The target is a PRC-barrel domain-containing protein from Bacillus, possibly just one domain of it.

Target sequence: MRTFSLLKGLPVYDEVGKVQGHVCDLVISNEGSVMGLLMNRKTLFKKTCLVSLRDVVSFASKGITVRQIPKSSTMNHNKVYTLQHQRAIANKMIMNDYGEEMGLLDDVYFSEQVGTIVAYEISNGFFSDITDGKKTVHARKPPSLGGDTIEISPIMY

Its site spans a short helix and neighbouring strands and loops, mixing hydrophobic and polar side chains. The binder is a 65-residue, three-helix miniprotein.

Starting binder: SLREEILEVFDEIISVIKEAGISQHVLGFVQRQKEAFKKMTFSEEELEATLQYLKEKKSEFQNLN

Folding the sequences together gives this model.
Amino acid sequence: MRTFSLLKGLPVYDEVGKVQGHVCDLVISNEGSVMGLLMNRKTLFKKTCLVSLRDVVSFASKGITVRQIPKSSTMNHNKVYTLQHQRAIANKMIMNDYGEEMGLLDDVYFSEQVGTIVAYEISNGFFSDITDGKKTVHARKPPSLGGDTIEISPIMY
Amino acid sequence: SLREEILEVFDEIISVIKEAGISQHVLGFVQRQKEAFKKMTFSEEELEATLQYLKEKKSEFQNLN
């Protein structure tokens, strides 16, 4: 199980060990699962590239190894979300089943094998974040991402 | 003072949120955090941590633009 904060900035290697870029975001489907990673290329003039989870060979503390980097990424920005960039979900208000505000989304916990989001790291107060840490909330159902808020069905308060 | 700097960063964040058209849920949340801060007492170390945290939050909201 991984969070984006653990992956951010990690180098992405091809199968022969050449650095292809660095992780800069998560790509999330309209259905609320992680599809892959967004990678910055080394050059300033190249666009970000989608690395599908299916193409990841390994997640290691020092970097991520992938099978093949596509020559062009065909990511449809209108059909996906990211955590921190286009159609970003970070810092949106998270709402529970009763329409109550839970706090701002900071990070997600997801299965690196299948992309299921299993928990949310939530900022419930800027000062409580500093003193007590951010809140982790588990949910069984995919999030609803289509509106101004993120709707989840918490398992625990 | 650190308190004055923190209040300035809160106002900058609120301005970024309003200019970006980010939801009223988020605006209300940040405004409530600012008001709660005014009523609380903090150590100098807590104030320094808060200032750094808010500068990072400002950057996050700016990147949503």

All structures and effects on binding here are computed from a prediction of the interface, and none is measured. Each variant is compared with the parent, the best design up to that point. Target residues mentioned are numbered 84 or higher, so lower numbers always mean the binder.

E60M replaces a helix 3 glutamate that hydrogen-bonds to the target's Asn91 but sits near the like charge of Asp106. Predicted affinity decreases relative to the parent. Met60 rests against Gln84, while Lys57 leaves Phe126 and pairs with Asp106. Relieving the repulsion apparently does not repay the lost contacts.

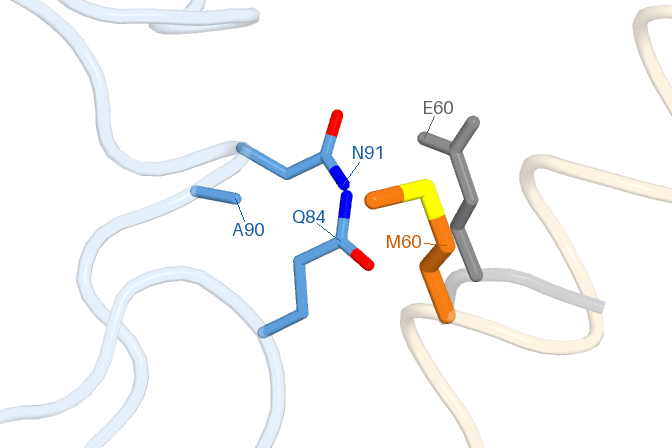
E60M beside Gln84, Ala90 and Asn91, with the old side chain gray, the new one orange and target residues blue. Throughout, dashed lines are the polar contacts of just the one model drawn; a bond that most other predictions lack is treated as absent in the text.

F29M+E60V changes that glutamate along with Phe29, which lies in helix 2 against Met93, Leu104, Asn124 and Phe126. This variant is expected to lose much of its affinity. Met29 keeps Met93 and Leu104 but trades Asn124 and Phe126 for Gly125, and Val60 only grazes Asn91. Either replacement could be responsible.

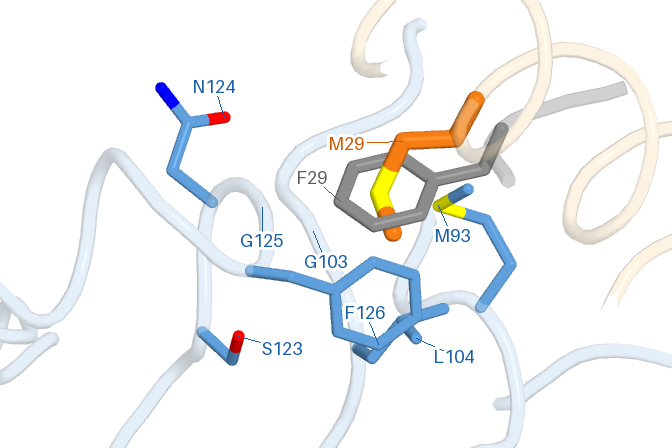
F29M with Met93, Leu104, Asn124, Gly125 and Phe126.

With F29T alone introduced at that same ring, computed affinity falls sharply. The model cannot place this binder reliably, so there are no contacts to read. Threonine is probably too small and polar to cover the patch that phenylalanine spans.

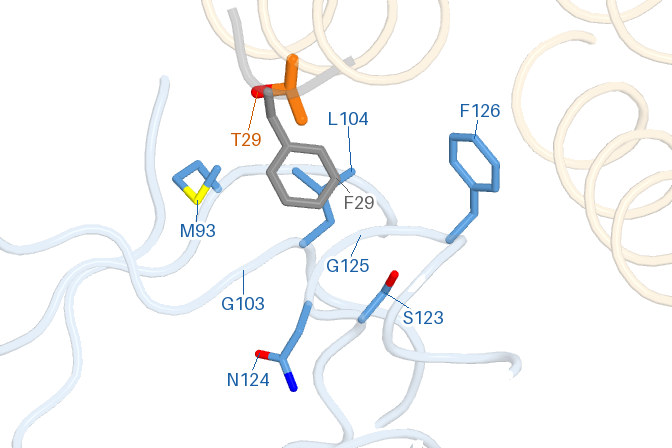
F29T among Met93, Leu104, Asn124 and Phe126.

Gln33, in helix 2, touches Gly125 and Phe126 and hydrogen-bonds to the Phe126 backbone. The sequence containing Q33L is predicted to bind more loosely. Leucine touches the same residues but cannot make the hydrogen bond, and Phe29 and Val30 slip off Phe126. The amide may help hold this helix in position.

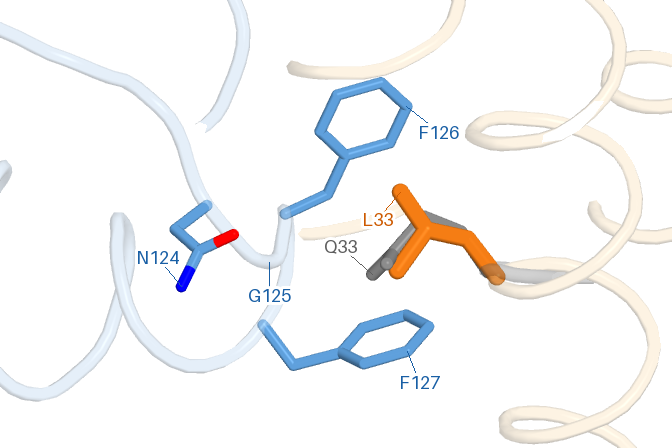
Q33L next to Gly125, Phe126 and Phe127.

H25L+Y53R alters two helices. His25, in helix 2, contacts Met93, Met95 and Thr149 and hydrogen-bonds to Glu101. Tyr53, in helix 3, lies against Phe126, Asp129 and Ile130 and hydrogen-bonds to Ser123 and Asp129. The pair is a predicted loss for binding. Leu25 merely brushes the target, while Arg53 forms salt bridges with Asp106 and Asp129 but approaches the positive Lys134. Both positions give up packing, and their effects cannot be separated here.

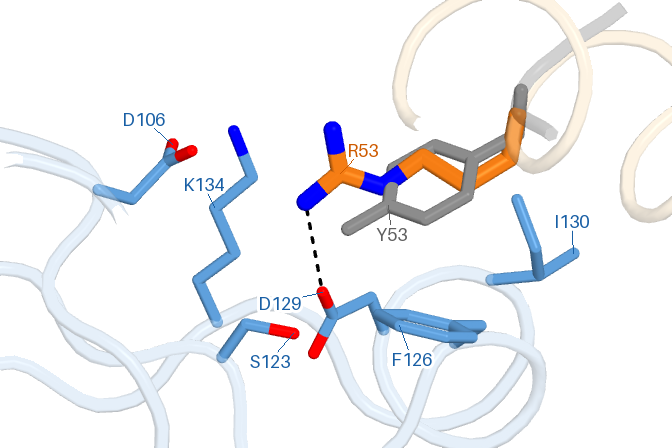
Y53R with Asp106, Ser123, Phe126, Asp129, Ile130 and Lys134.

F61Y+L64W enlarges two residues at the end of helix 3, where Phe61 rests on Asn91 and Leu64 skims Gln84, Ala88, Ala90 and Asn91. Modelled affinity is greatly decreased. Tyr61 still meets Asn91, and Trp64 lies against Asn91 and Lys92, so the contacts offer no clear explanation.

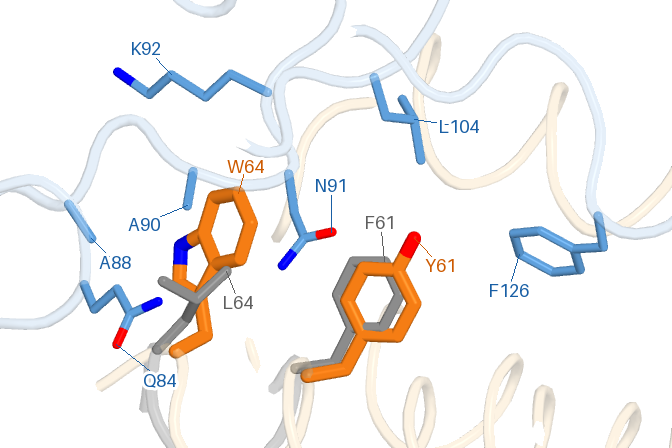
F61Y+L64W near Ala90, Asn91 and Lys92.

F61T swaps the ring on Asn91 for a small polar side chain. The variant is expected to lose a great deal of affinity. Thr61 hardly reaches Asn91. Leu64 now settles against that residue, Asn63 hydrogen-bonds to the Gln84 backbone and Lys57 pairs with Asp106, but these seem poor substitutes for the ring.

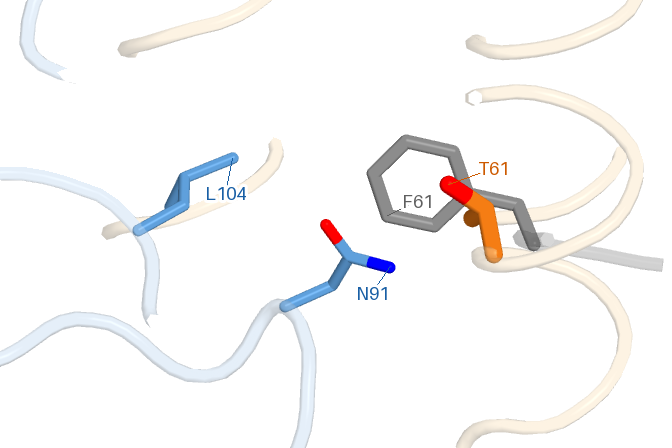
F61T with Asn91 and Leu104.

Lys34 sits in helix 2 and has no steady contact with the target. With K34Y introduced, predicted affinity rises, and this variant becomes the parent. Tyr34 has no steady contact either, so the interface does not explain the gain. An effect on the binder's own fold is one possibility.

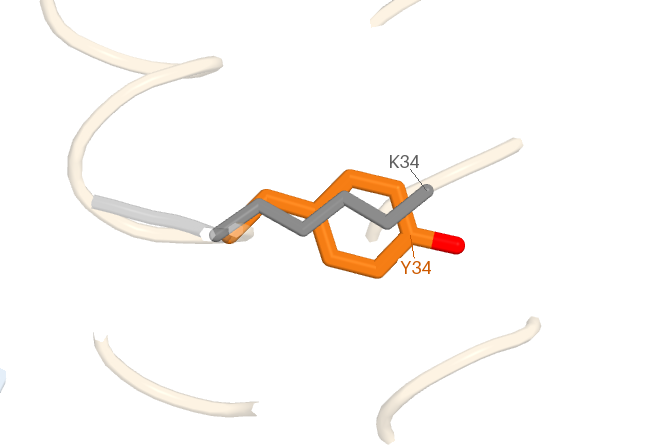
K34Y, with no target residue close enough to be drawn.

Val26, early in helix 2, nestles against Lys92 and Leu104 in this parent. The sequence containing V26Y is predicted to bind far more loosely. No trustworthy placement emerges, and my guess is that tyrosine is too bulky for the space.

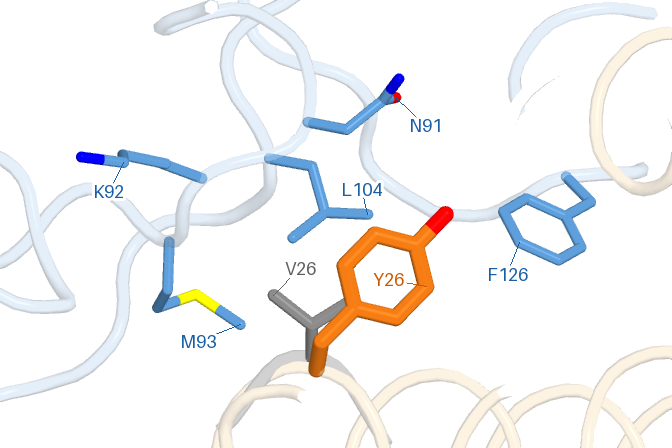
V26Y among Asn91, Lys92, Met93, Leu104 and Phe126.

F37W enlarges a helix 2 ring that leans on the target's Phe127. It is a computed loss for binding. Trp37 makes only glancing contact with Phe127, suggesting that the larger ring cannot adopt the same fit.

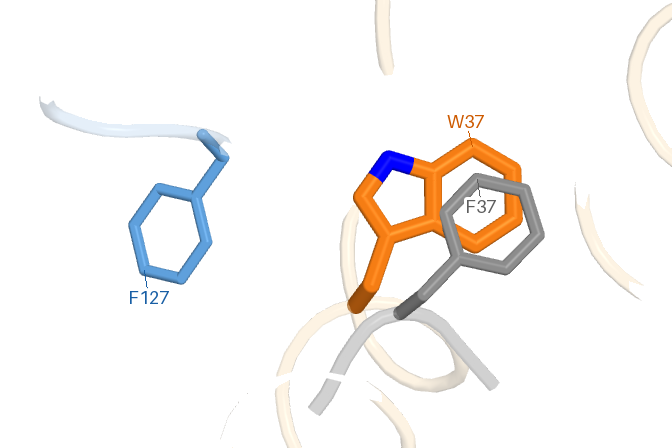
F37W beside Phe127.

Y53R now comes alone, replacing the tyrosine that contacts Phe126 and Ile130 and hydrogen-bonds to Asp129. Predicted affinity is lower than the parent's. Arg53 makes a salt bridge with Asp129 but again sits near Lys134 and gives up the ring's packing. Phe10 and Thr50 also lose Phe127. The charge pair apparently cannot cover those costs.

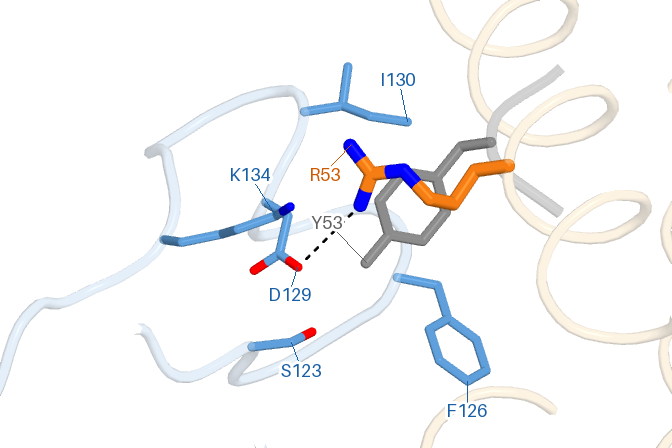
Y53R with Phe126, Asp129, Ile130 and Lys134.

F61Y, also alone, adds just a hydroxyl to the ring on Asn91. This variant is expected to lose much of its affinity, so the earlier paired result need not involve Trp64. The Asn91 contact persists, leaving the cause unclear. Together with F61T, it suggests a position that wants a ring with no polar group.

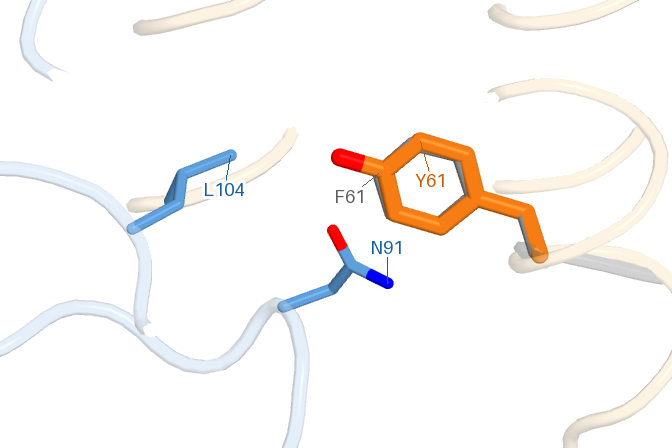
F61Y next to Asn91 and Leu104.

Y53L puts a purely hydrophobic residue in place of the tyrosine spanning Phe126, Asp129 and Ile130. With it introduced, modelled affinity falls. Leu53 retains only Phe126. Since arginine keeps a polar link and leucine keeps some packing, tyrosine probably does better by supplying both.

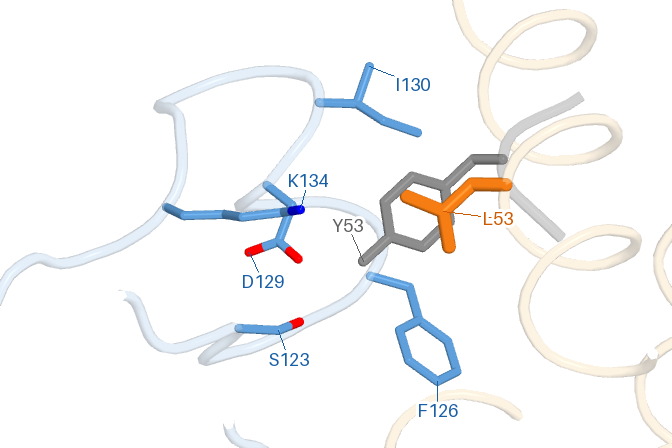
Y53L with Phe126, Asp129 and Ile130.

Glu46, near the start of helix 3, makes no lasting target contact. The sequence containing E46F is predicted to bind more tightly and becomes the parent. Phe46 lies across Phe127, Ile130 and Thr131, although Phe42 and Thr50 lose touch with Phe127. The ring likely helps by covering more of the target helix's hydrophobic face.

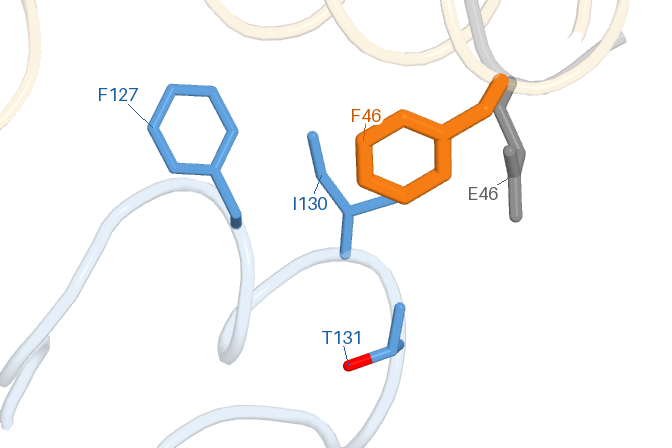
E46F with Phe127, Ile130 and Thr131.

A36L+F42M changes Ala36, which grazes Phe127 from helix 2, and Phe42, a loop residue now without a steady contact. The pair is a predicted gain for binding and is carried forward. Leu36 still only brushes Phe127, but Met42 settles against it, as do the binder's Met40 and Thr50. Closer packing around that ring is a plausible reason, though neither replacement can be credited alone.

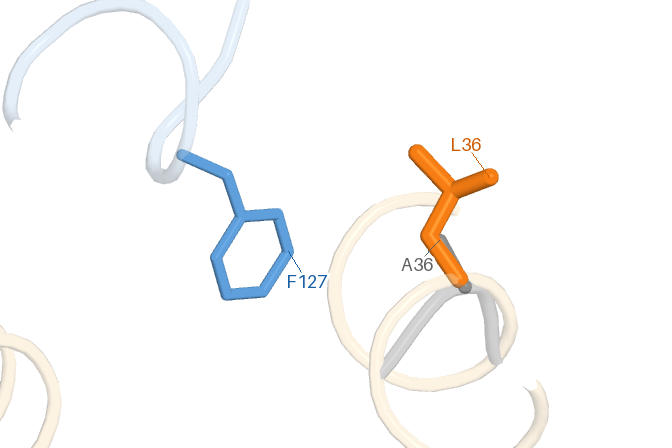
A36L beside Phe127.

K57N shortens a helix 3 lysine that hydrogen-bonds to Asn91 and lies along Phe126. Computed affinity decreases relative to the parent. Asn57 loses the hydrogen bond and scarcely meets Phe126, probably because it lacks the reach to serve both.

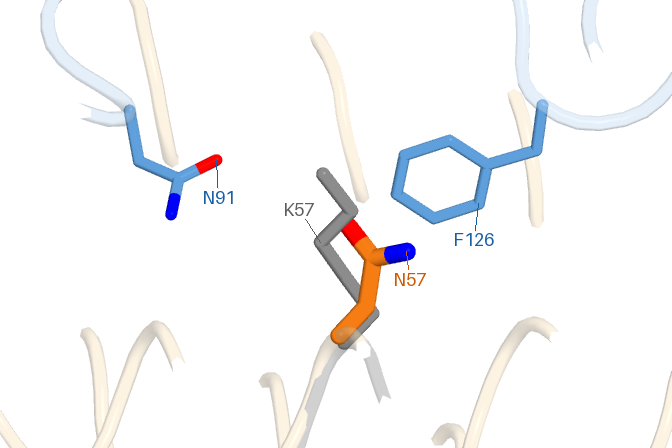
K57N with Asn91 and Phe126.

Q33R replaces the glutamine that touches Gly125 and bonds to the Phe126 backbone. The variant is expected to lose affinity heavily. Arg33 contacts Phe126 and Phe127, but its hydrogen bond goes to the Asn124 backbone instead. As with leucine, the original bond is gone, which suggests that its exact geometry matters.

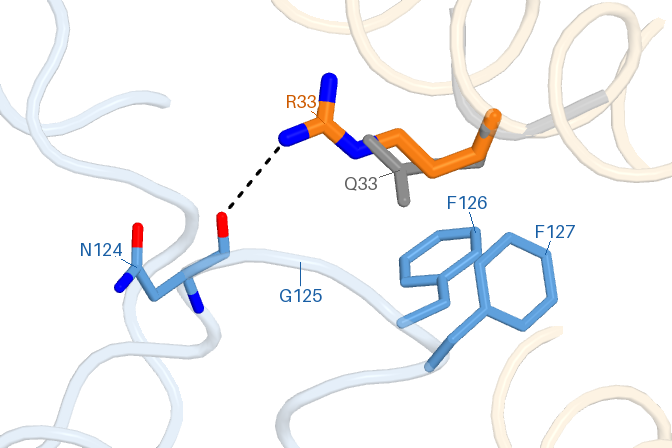
Q33R with Asn124, Gly125, Phe126 and Phe127.

L64A trims the leucine that skims Ala88, Ala90 and Asn91. With it introduced, predicted affinity holds about steady, and the parent is kept. Ala64 lightly touches Gln84, His85 and Ala88, so this position seems peripheral.

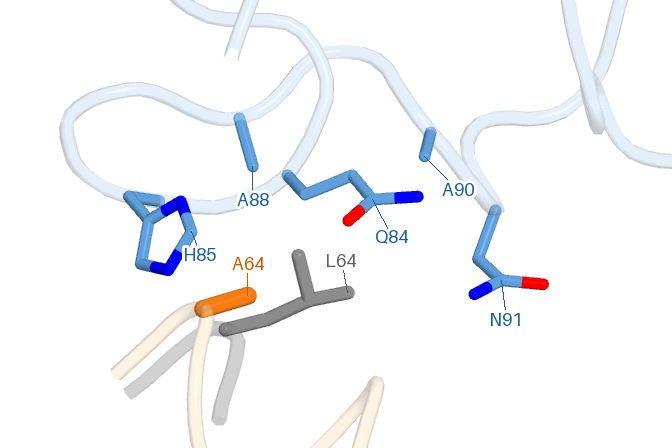
L64A near Gln84, His85, Ala88, Ala90 and Asn91.

The best design overall is K34Y+A36L+F42M+E46F. It is predicted to bind far better than the starting binder, with a confidently modelled interface.

Final binder: SLREEILEVFDEIISVIKEAGISQHVLGFVQRQYELFKKMTMSEEFLEATLQYLKEKKSEFQNLN

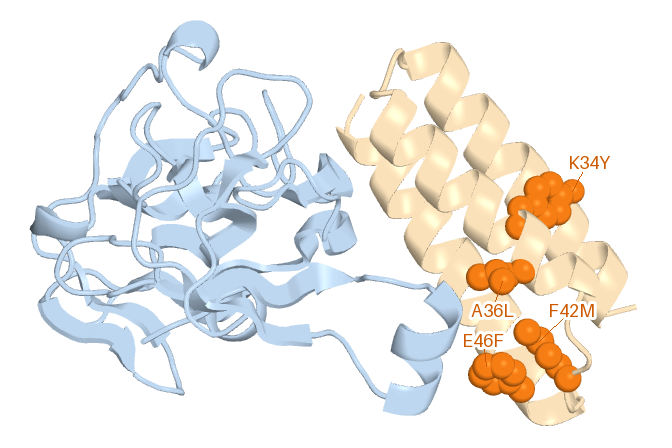
The final complex, with the target pale blue, the binder pale orange and the side chains changed from the start as orange spheres.

For this target, the predictions favor hydrophobic coverage of the helix carrying Phe126, Phe127 and Ile130. That means phenylalanine at binder positions 37 and 46, supported by Phe10, Val30, Leu54 and the loop methionines, with Leu36 and Met42 favored as a pair. On the strands, they favor Phe29 across Met93 and Leu104, a compact Val26, and an unmodified Phe61 on Asn91.

The preferred polar residues have the right reach for particular partners: Gln33 for the Phe126 backbone, Tyr53 for Asp129, and Lys57 and Glu60 for Asn91. His25 and Arg32 engage Glu101, though neither is tested alone. Tyr34 is favored for unclear reasons, and position 64 tolerates alanine. The predictions argue against extra bulk at 26 or 37, threonine at 29 or 61, tyrosine at 61, and trading the tested hydrogen bonds for plain hydrophobic contact or an arginine.